User: The target is a WXG100 family type VII secretion target from Chloroflexota: MTTLHFDMDAGYQTADQIKAFRENVHEQLRALSARVNNQFVGGEWQGQAAEAFRTEFNDWANYQLLPQLNALESLELALRTHVDNWGQTSSSFMP

The starting binder is a nanobody: QVQLVESGGGLVQAGGSLRLSCAASGLTSSLLIRGWFRQAPGKEREFVAAIEWDGSTEYADSVKGRFTISRDNSKNTQYLQMNSLKPEDTAVYYCAAGTASGYYSSYAFGYWGQGTQVTVSS

Here is the predicted structure of the unmutated complex.
Amino acid sequence: MTTLHFDMDAGYQTADQIKAFRENVHEQLRALSARVNNQFVGGEWQGQAAEAFRTEFNDWANYQLLPQLNALESLELALRTHVDNWGQTSSSFMP
Amino acid sequence: QVQLVESGGGLVQAGGSLRLSCAASGLTSSLLIRGWFRQAPGKEREFVAAIEWDGSTEYADSVKGRFTISRDNSKNTQYLQMNSLKPEDTAVYYCAAGTASGYYSSYAFGYWGQGTQVTVSS
Repeated sequence: MTTLHFDMDAGYQTADQIKAFRENVHEQLRALSARVNNQFVGGEWQGQAAEAFRTEFNDWANYQLLPQLNALESLELALRTHVDNWGQTSSSFMP
Repeated sequence: QVQLVESGGGLVQAGGSLRLSCAASGLTSSLLIRGWFRQAPGKEREFVAAIEWDGSTEYADSVKGRFTISRDNSKNTQYLQMNSLKPEDTAVYYCAAGTASGYYSSYAFGYWGQGTQVTVSS
């Protein structure tokens, strides 16, 4: 039964990698957002165009990036559910 | 559908306390910065408190030491504990959520509740 055991481990490992990727993107967004909002706009770059860029960046982060990070979380959870279901089915066949 | 719903507002005497709650749905709580803003009649909406996803907090000078923001990610809910309330704390309080770390302008919070009234009497 090595192949069945290996397949379950590979499923959970892949879900863990999806989670880690999502967390990495989030952490990099945190750093980029702090750079843009706290140092660049209103500090190193001032004026109406700088404030328009700040709005565009924050809109992108809130309305484009966040939904994708939610989608990655949903994908991770769906995969874990599939692996869980497969494990239950395999247990039923090998009492 | 992202939805933020405040509760816990009301009338309280000066020196009293209130705890506001804000339940969210449609967002992954751990990815968000959560915040509270308030708006008194005839004034601009102003920042009150924020809590980052790592638990670090920031407060407006006018509430520092009296208000405490917290979050419970398992319930997708944030809280504002308001102690030693003053009449100048009277306002509509709004919960907010966003992804823009370290920037606590209303422009950085893309998601908003409907507001809950807090009235502090003398």

Where do they meet?

Advisor: On the target's helices. The binder's CDR1 lies against target His26, Leu66, Leu69 and Glu73, CDR2 reaches His26 and Arg30, and CDR3 spans Ser33 to Asn38 and Arg54 to Leu66. Numbering is sequential along each chain, not an antibody scheme. All structures and binding outcomes here are computed, not measured. Each step changes the template, the best binder so far.

User: What does W53R do? In CDR2, Trp53 rests against target His26 and Arg30.

Advisor: The calculation disfavors it, and the template stays. No reliable pose emerges, but this template may depend on the broad ring's packing.

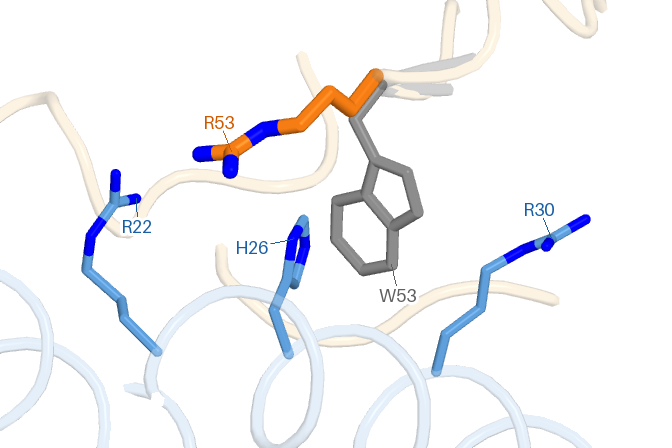
W53R overlaid on the template's pose near target Arg22, His26 and Arg30, with the old side chain gray, the new one orange and target residues blue. Dashes in these pictures mark polar contacts in a single prediction; some don't hold up in repeat predictions, and the text doesn't count them.

User: And S101K+Y111F in CDR3? Ser101's backbone hydrogen-bonds to target Ser33, while Tyr111 bonds to the backbone of target Asn62 and touches Leu66.

Advisor: The pair is predicted to destabilize the complex and is dropped. The binder cannot be placed with confidence. Losing the tyrosine hydroxyl may matter, but neither change is isolated.

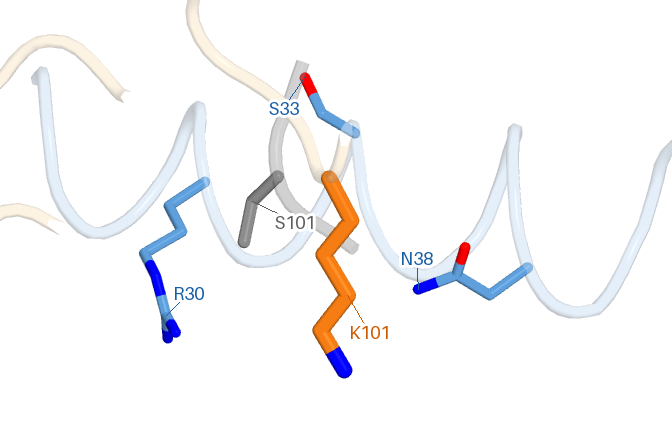
S101K with target Arg30, Ser33 and Asn38.

User: What about T99I+A100V in CDR3? Thr99 hydrogen-bonds to target Ala61 and Asn62 and contacts Ala61 and Leu66. Ala100 only grazes target Ser33, Asn37 and Asn58.

Advisor: This is strongly favored and becomes the template. Ile99 gives up threonine's side-chain bonds, keeps its backbone bond to target Asn62, and extends its packing to His26 and Leu29. Val100 meets target Asn58, and binder Leu27 reaches target Asn70. Burying more nonpolar surface probably outweighs the lost polar contacts, including binder Asp54's salt bridge to target Arg30. The credit belongs to the pair.

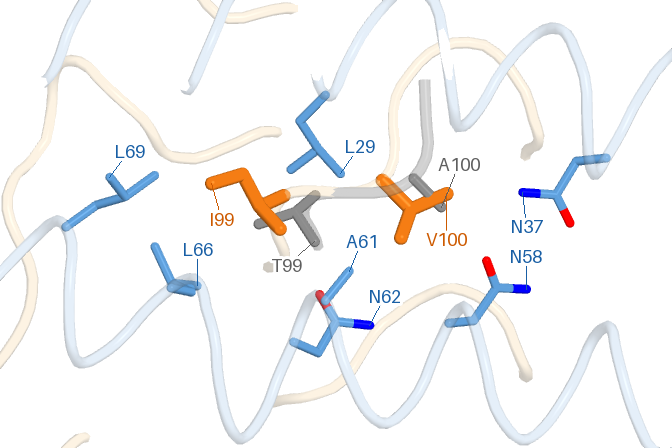
T99I+A100V with target Leu29, Asn58, Ala61, Asn62 and Leu66.

User: How does T28A+S101A fare? In CDR1, Thr28 touches and hydrogen-bonds to target Asn70 and Glu73. Ser101 now leans on target Arg30.

Advisor: The calculation is essentially indifferent, so the template stands. Ala28 keeps the backbone bond to target Asn70 but loses the bond to Glu73. Ala101 adds a backbone bond to target Ser33, and binder Glu52 and Asp54 form salt bridges with target Arg30. Gains and losses may cancel.

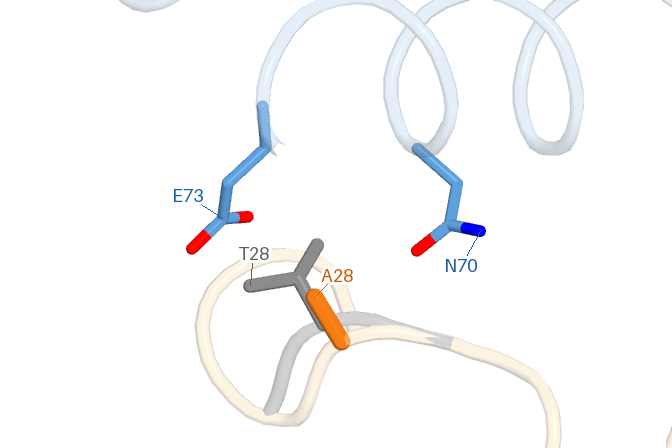
T28A with target Asn70 and Glu73.

User: What of G26I+G102S? Gly26 in CDR1 brushes target Asn70, and Gly102 in CDR3 bonds through its backbone to target Asn38.

Advisor: A large destabilization is predicted, so neither is kept. Ser102 retains the bond, but Ile26 finds no lasting partner. Binder Leu27 loses target Leu66 and Asn70, and binder Thr28 loses its backbone bond to Asn70. Either glycine may allow a loop shape that larger residues resist.

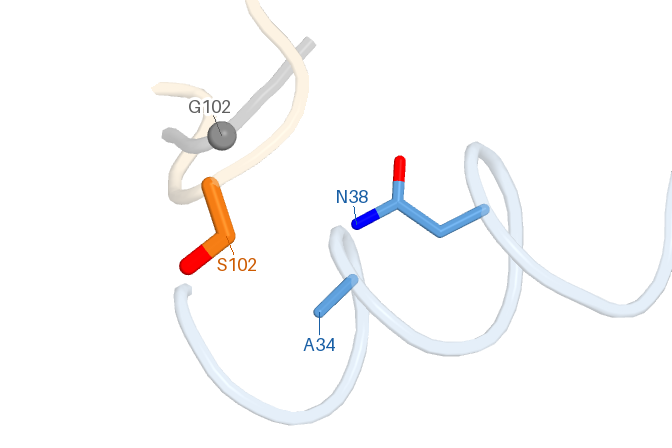
G102S with target Ala34 and Asn38.

User: And S101K+Y103W? Ser101 contacts target Arg30, while Tyr103, also in CDR3, lies against target Asn37 and Arg54 and hydrogen-bonds to the arginine.

Advisor: The calculation strongly disfavors this step, leaving the template in place. Lys101 touches target Ala34 and makes backbone bonds to Ser33 and Asn37. Trp103, however, only skims target Asn37 and Asn38, and binder Gly102 loses its bond to Asn38. The bulkier ring may fit poorly, though lysine could contribute.

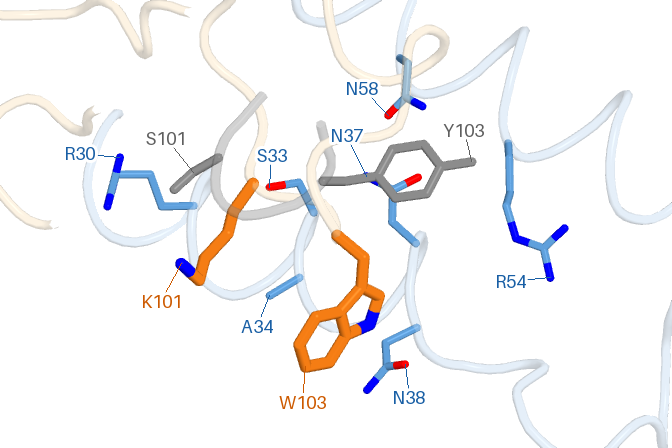
S101K+Y103W with target Arg30, Ser33, Asn37, Asn38 and Arg54.

User: What happens with W53R+Y107N? Trp53 still sits against target His26 and Arg30, and Tyr107 in CDR3 hardly reaches target Asn58.

Advisor: Together they are predicted to stabilize the complex, and both enter the template. Arg53 touches and hydrogen-bonds to target His26, Asn107's backbone bonds to target Asn58, and CDR1 gains contact with target Asn70. Since W53R alone is disfavored in the starting binder, the difference may come from Asn107, from the support of Ile99 and Val100, or both.

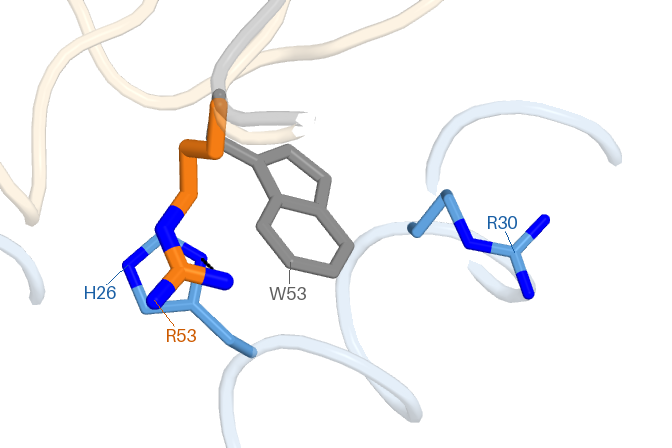
W53R with target His26 and Arg30.

User: How about I99D+V100N? Ile99 nestles among target His26, Leu29, Ala61 and Leu66, with Val100 against target Asn58.

Advisor: These are heavily disfavored and discarded. There is no dependable pose to inspect, but burying a charged aspartate in a largely nonpolar patch is probably costly, and asparagine adds polarity next door.

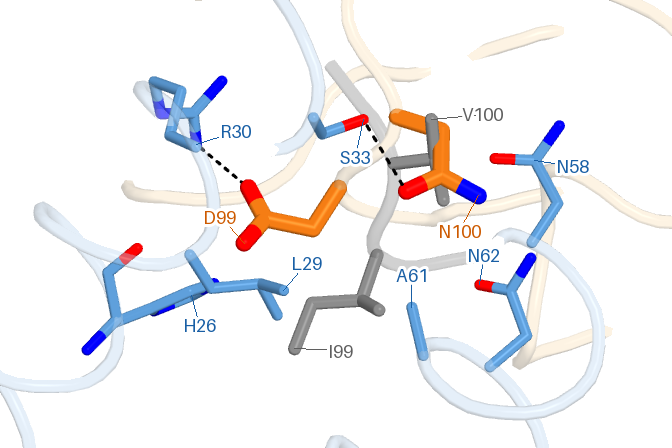
I99D+V100N with target His26, Leu29, Asn58, Ala61 and Asn62.

User: And S101L+Y111K? Ser101 again has its backbone bond to target Ser33. Tyr111 bonds to the backbone of target Asn62 and touches Tyr63.

Advisor: The prediction is a less stable complex, so the template holds. Leu101 rests on target Arg30, while Lys111 makes no persistent contact. CDR1 gains contacts with target His26 and Glu73 but loses others with Leu66 and Asn70. Both steps that replace Tyr111 are disfavored, suggesting it is useful, although both also change position 101.

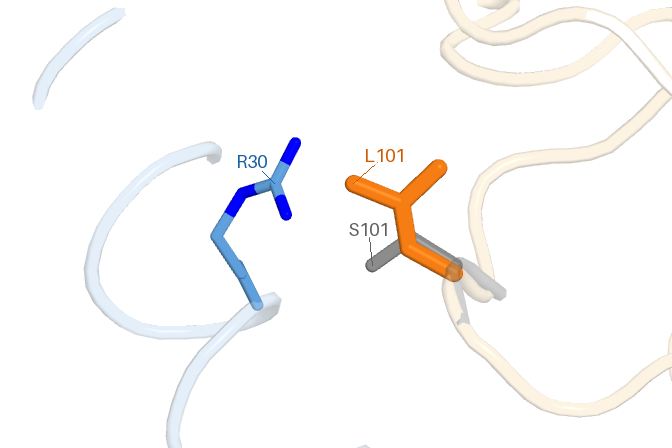
S101L with target Arg30.

User: What does S30R+G102S do? Ser30 in CDR1 has only glancing contact with target Glu73, and Gly102 has its backbone bond to target Asn38.

Advisor: It is predicted to destabilize the complex greatly and is set aside. Without a trustworthy pose, contacts cannot explain why. G102S recurs in a strongly disfavored pair, which casts suspicion on it without isolating it.

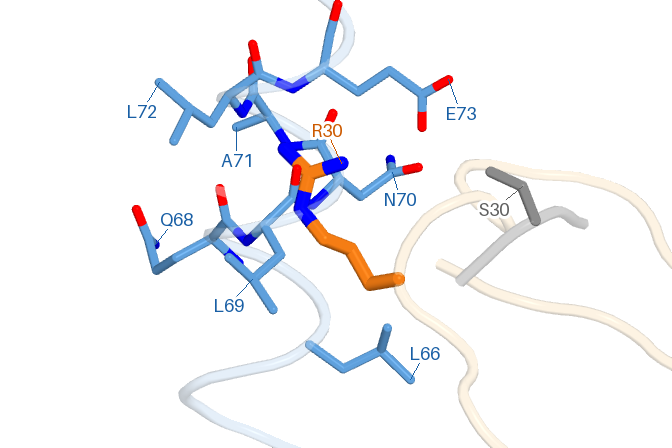
S30R overlaid on the template's pose near target Leu69, Asn70 and Glu73.

User: What about Y103L alone? Tyr103 contacts target Asn37 and Arg54, hydrogen-bonding to the latter.

Advisor: Leucine is disfavored, and tyrosine stays. Leu103 still touches target Asn37 but not Arg54, and binder Ser101 loses its bond to target Ser33. Engaging the arginine probably takes tyrosine's reach and hydroxyl.

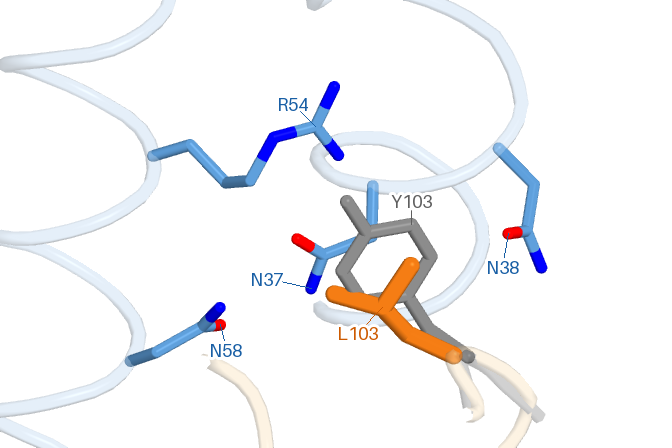
Y103L with target Asn37, Asn38, Arg54 and Asn58.

User: And Y103V, at that same contact with target Asn37 and Arg54?

Advisor: The calculation disfavors valine too, so it is not adopted. Val103 touches only target Asn37, and the backbone bonds from binder Ser101 and Gly102 disappear. A short, branched side chain seems unable to bridge the two helices.

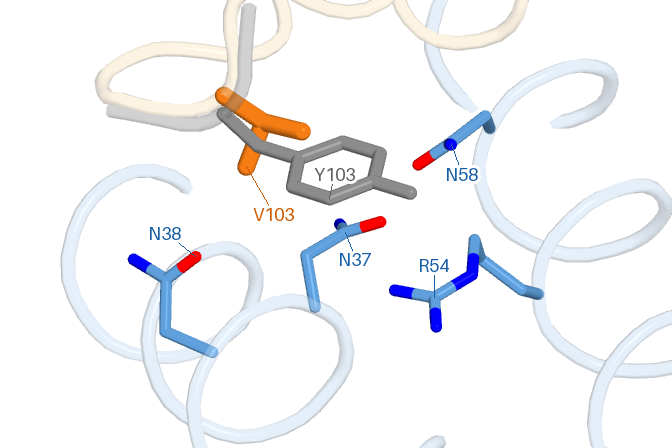
Y103V with target Asn37, Asn38, Arg54 and Asn58.

User: How does V100N+N107Y fare? Both old residues meet target Asn58, Val100 by packing and Asn107 through a backbone bond.

Advisor: Strong destabilization is predicted, and the template is unchanged. The model settles on no clear pose. Making position 100 polar while restoring the bulky Tyr107 may spoil the fit around target Asn58, but their shares are unknown.

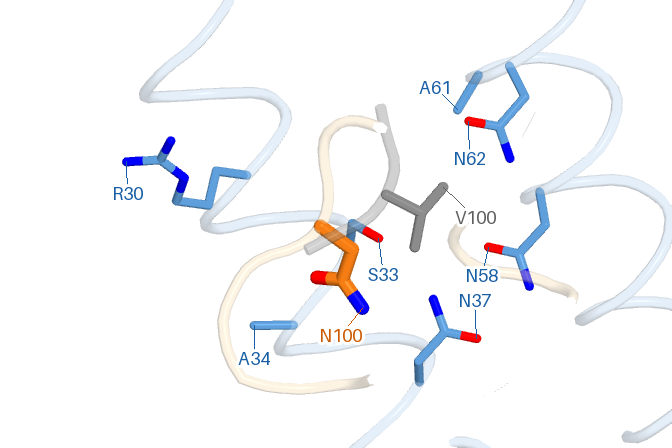
V100N with target Ser33, Asn37 and Asn58.

User: What of I99R+G110F? Ile99 contacts target His26, Leu29, Ala61 and Leu66, and Gly110 in CDR3 makes a backbone bond to target Tyr63.

Advisor: The pair is disfavored by a wide margin and left out. No convincing placement results. Arginine, like aspartate, would bring charge into the nonpolar patch, and phenylalanine may crowd a close backbone approach.

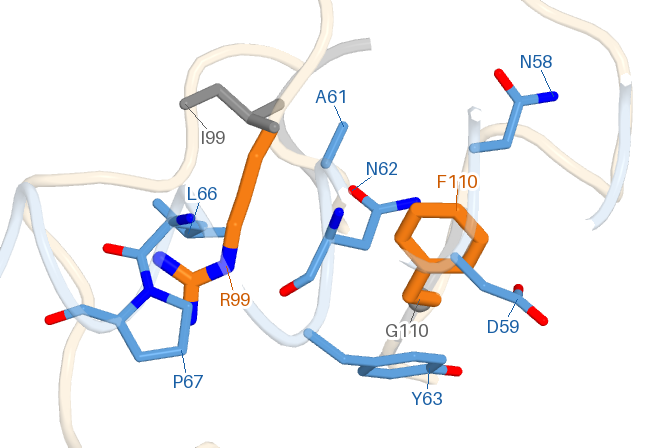
I99R+G110F overlaid on the template's pose near target Ala61, Asn62, Tyr63 and Leu66.

User: And L31Y? In CDR1, Leu31 touches target His26, Leu66, Leu69 and Asn70.

Advisor: This change is favored by the calculation and joins the template. Tyr31 keeps target His26 and Leu69, gives up Leu66 and Asn70, lies against Glu23, and hydrogen-bonds to Arg22 and Glu23. The ring likely preserves useful packing while its hydroxyl reaches charged residues that leucine cannot bond to.

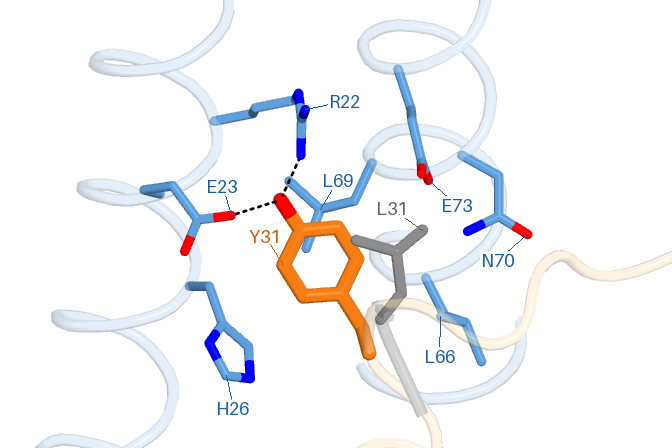
L31Y with target Arg22, Glu23, His26 and Leu69.

User: What about T28Y+Y103G? Thr28 hydrogen-bonds to target Asn70 and Glu73, and Tyr103 spans target Asn37 and Arg54.

Advisor: They are predicted to destabilize the complex severely and are not kept. Tyr28 merely grazes target Asn70 and Glu73. Gly103 takes over Gly102's backbone bond to target Asn38, but the ring's contacts vanish. Weakening both ends of the interface probably explains the size of the loss.

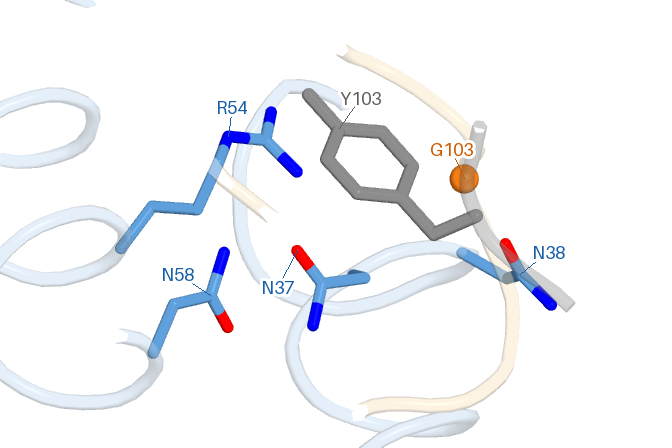
Y103G with target Asn37, Asn38, Arg54 and Asn58.

User: Which design is best overall?

Advisor: The one carrying L31Y+W53R+T99I+A100V+Y107N: QVQLVESGGGLVQAGGSLRLSCAASGLTSSYLIRGWFRQAPGKEREFVAAIERDGSTEYADSVKGRFTISRDNSKNTQYLQMNSLKPEDTAVYYCAAGIVSGYYSSNAFGYWGQGTQVTVSS

The calculation strongly favors it over the start. Its interface is confidently modelled, with binder Arg53 now forming a salt bridge to target Glu23.

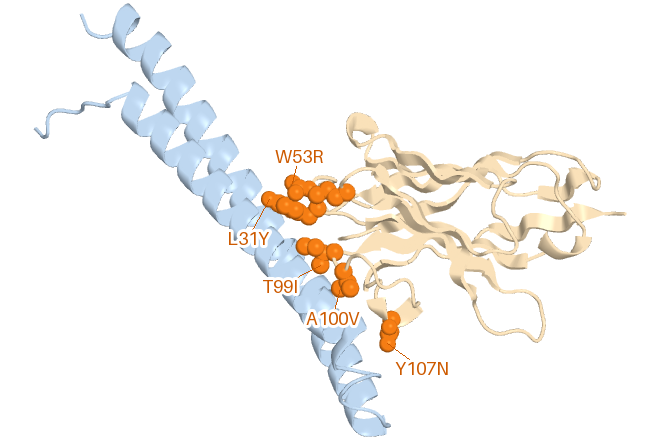
The whole final complex, with the target pale blue, the binder pale orange and side chains that differ from the start as orange spheres.

User: So what does this target want from a binder?

Advisor: The predictions favor a nonpolar center, with binder Ile99 against target His26, Leu29, Ala61 and Leu66, and binder Val100 beside target Asn58. Around it, they favor tyrosines that both pack and hydrogen-bond: Tyr31 at target Arg22 and Glu23, Tyr103 at target Asn37 and Arg54, and, less certainly, Tyr111 at target Asn62 and Tyr63. Binder Arg53 and Asn107 are favored together with that center in place. A small residue at binder position 28 appears sufficient, and CDR3's backbone bonds to target Asn38, Asn58, Asn62 and Tyr63.

The predictions argue against aliphatic replacements for binder Tyr103. From paired changes only, they also caution against charge at binder position 99, asparagine at 100, bulk at 28, and replacing Gly26, Gly102 or Gly110.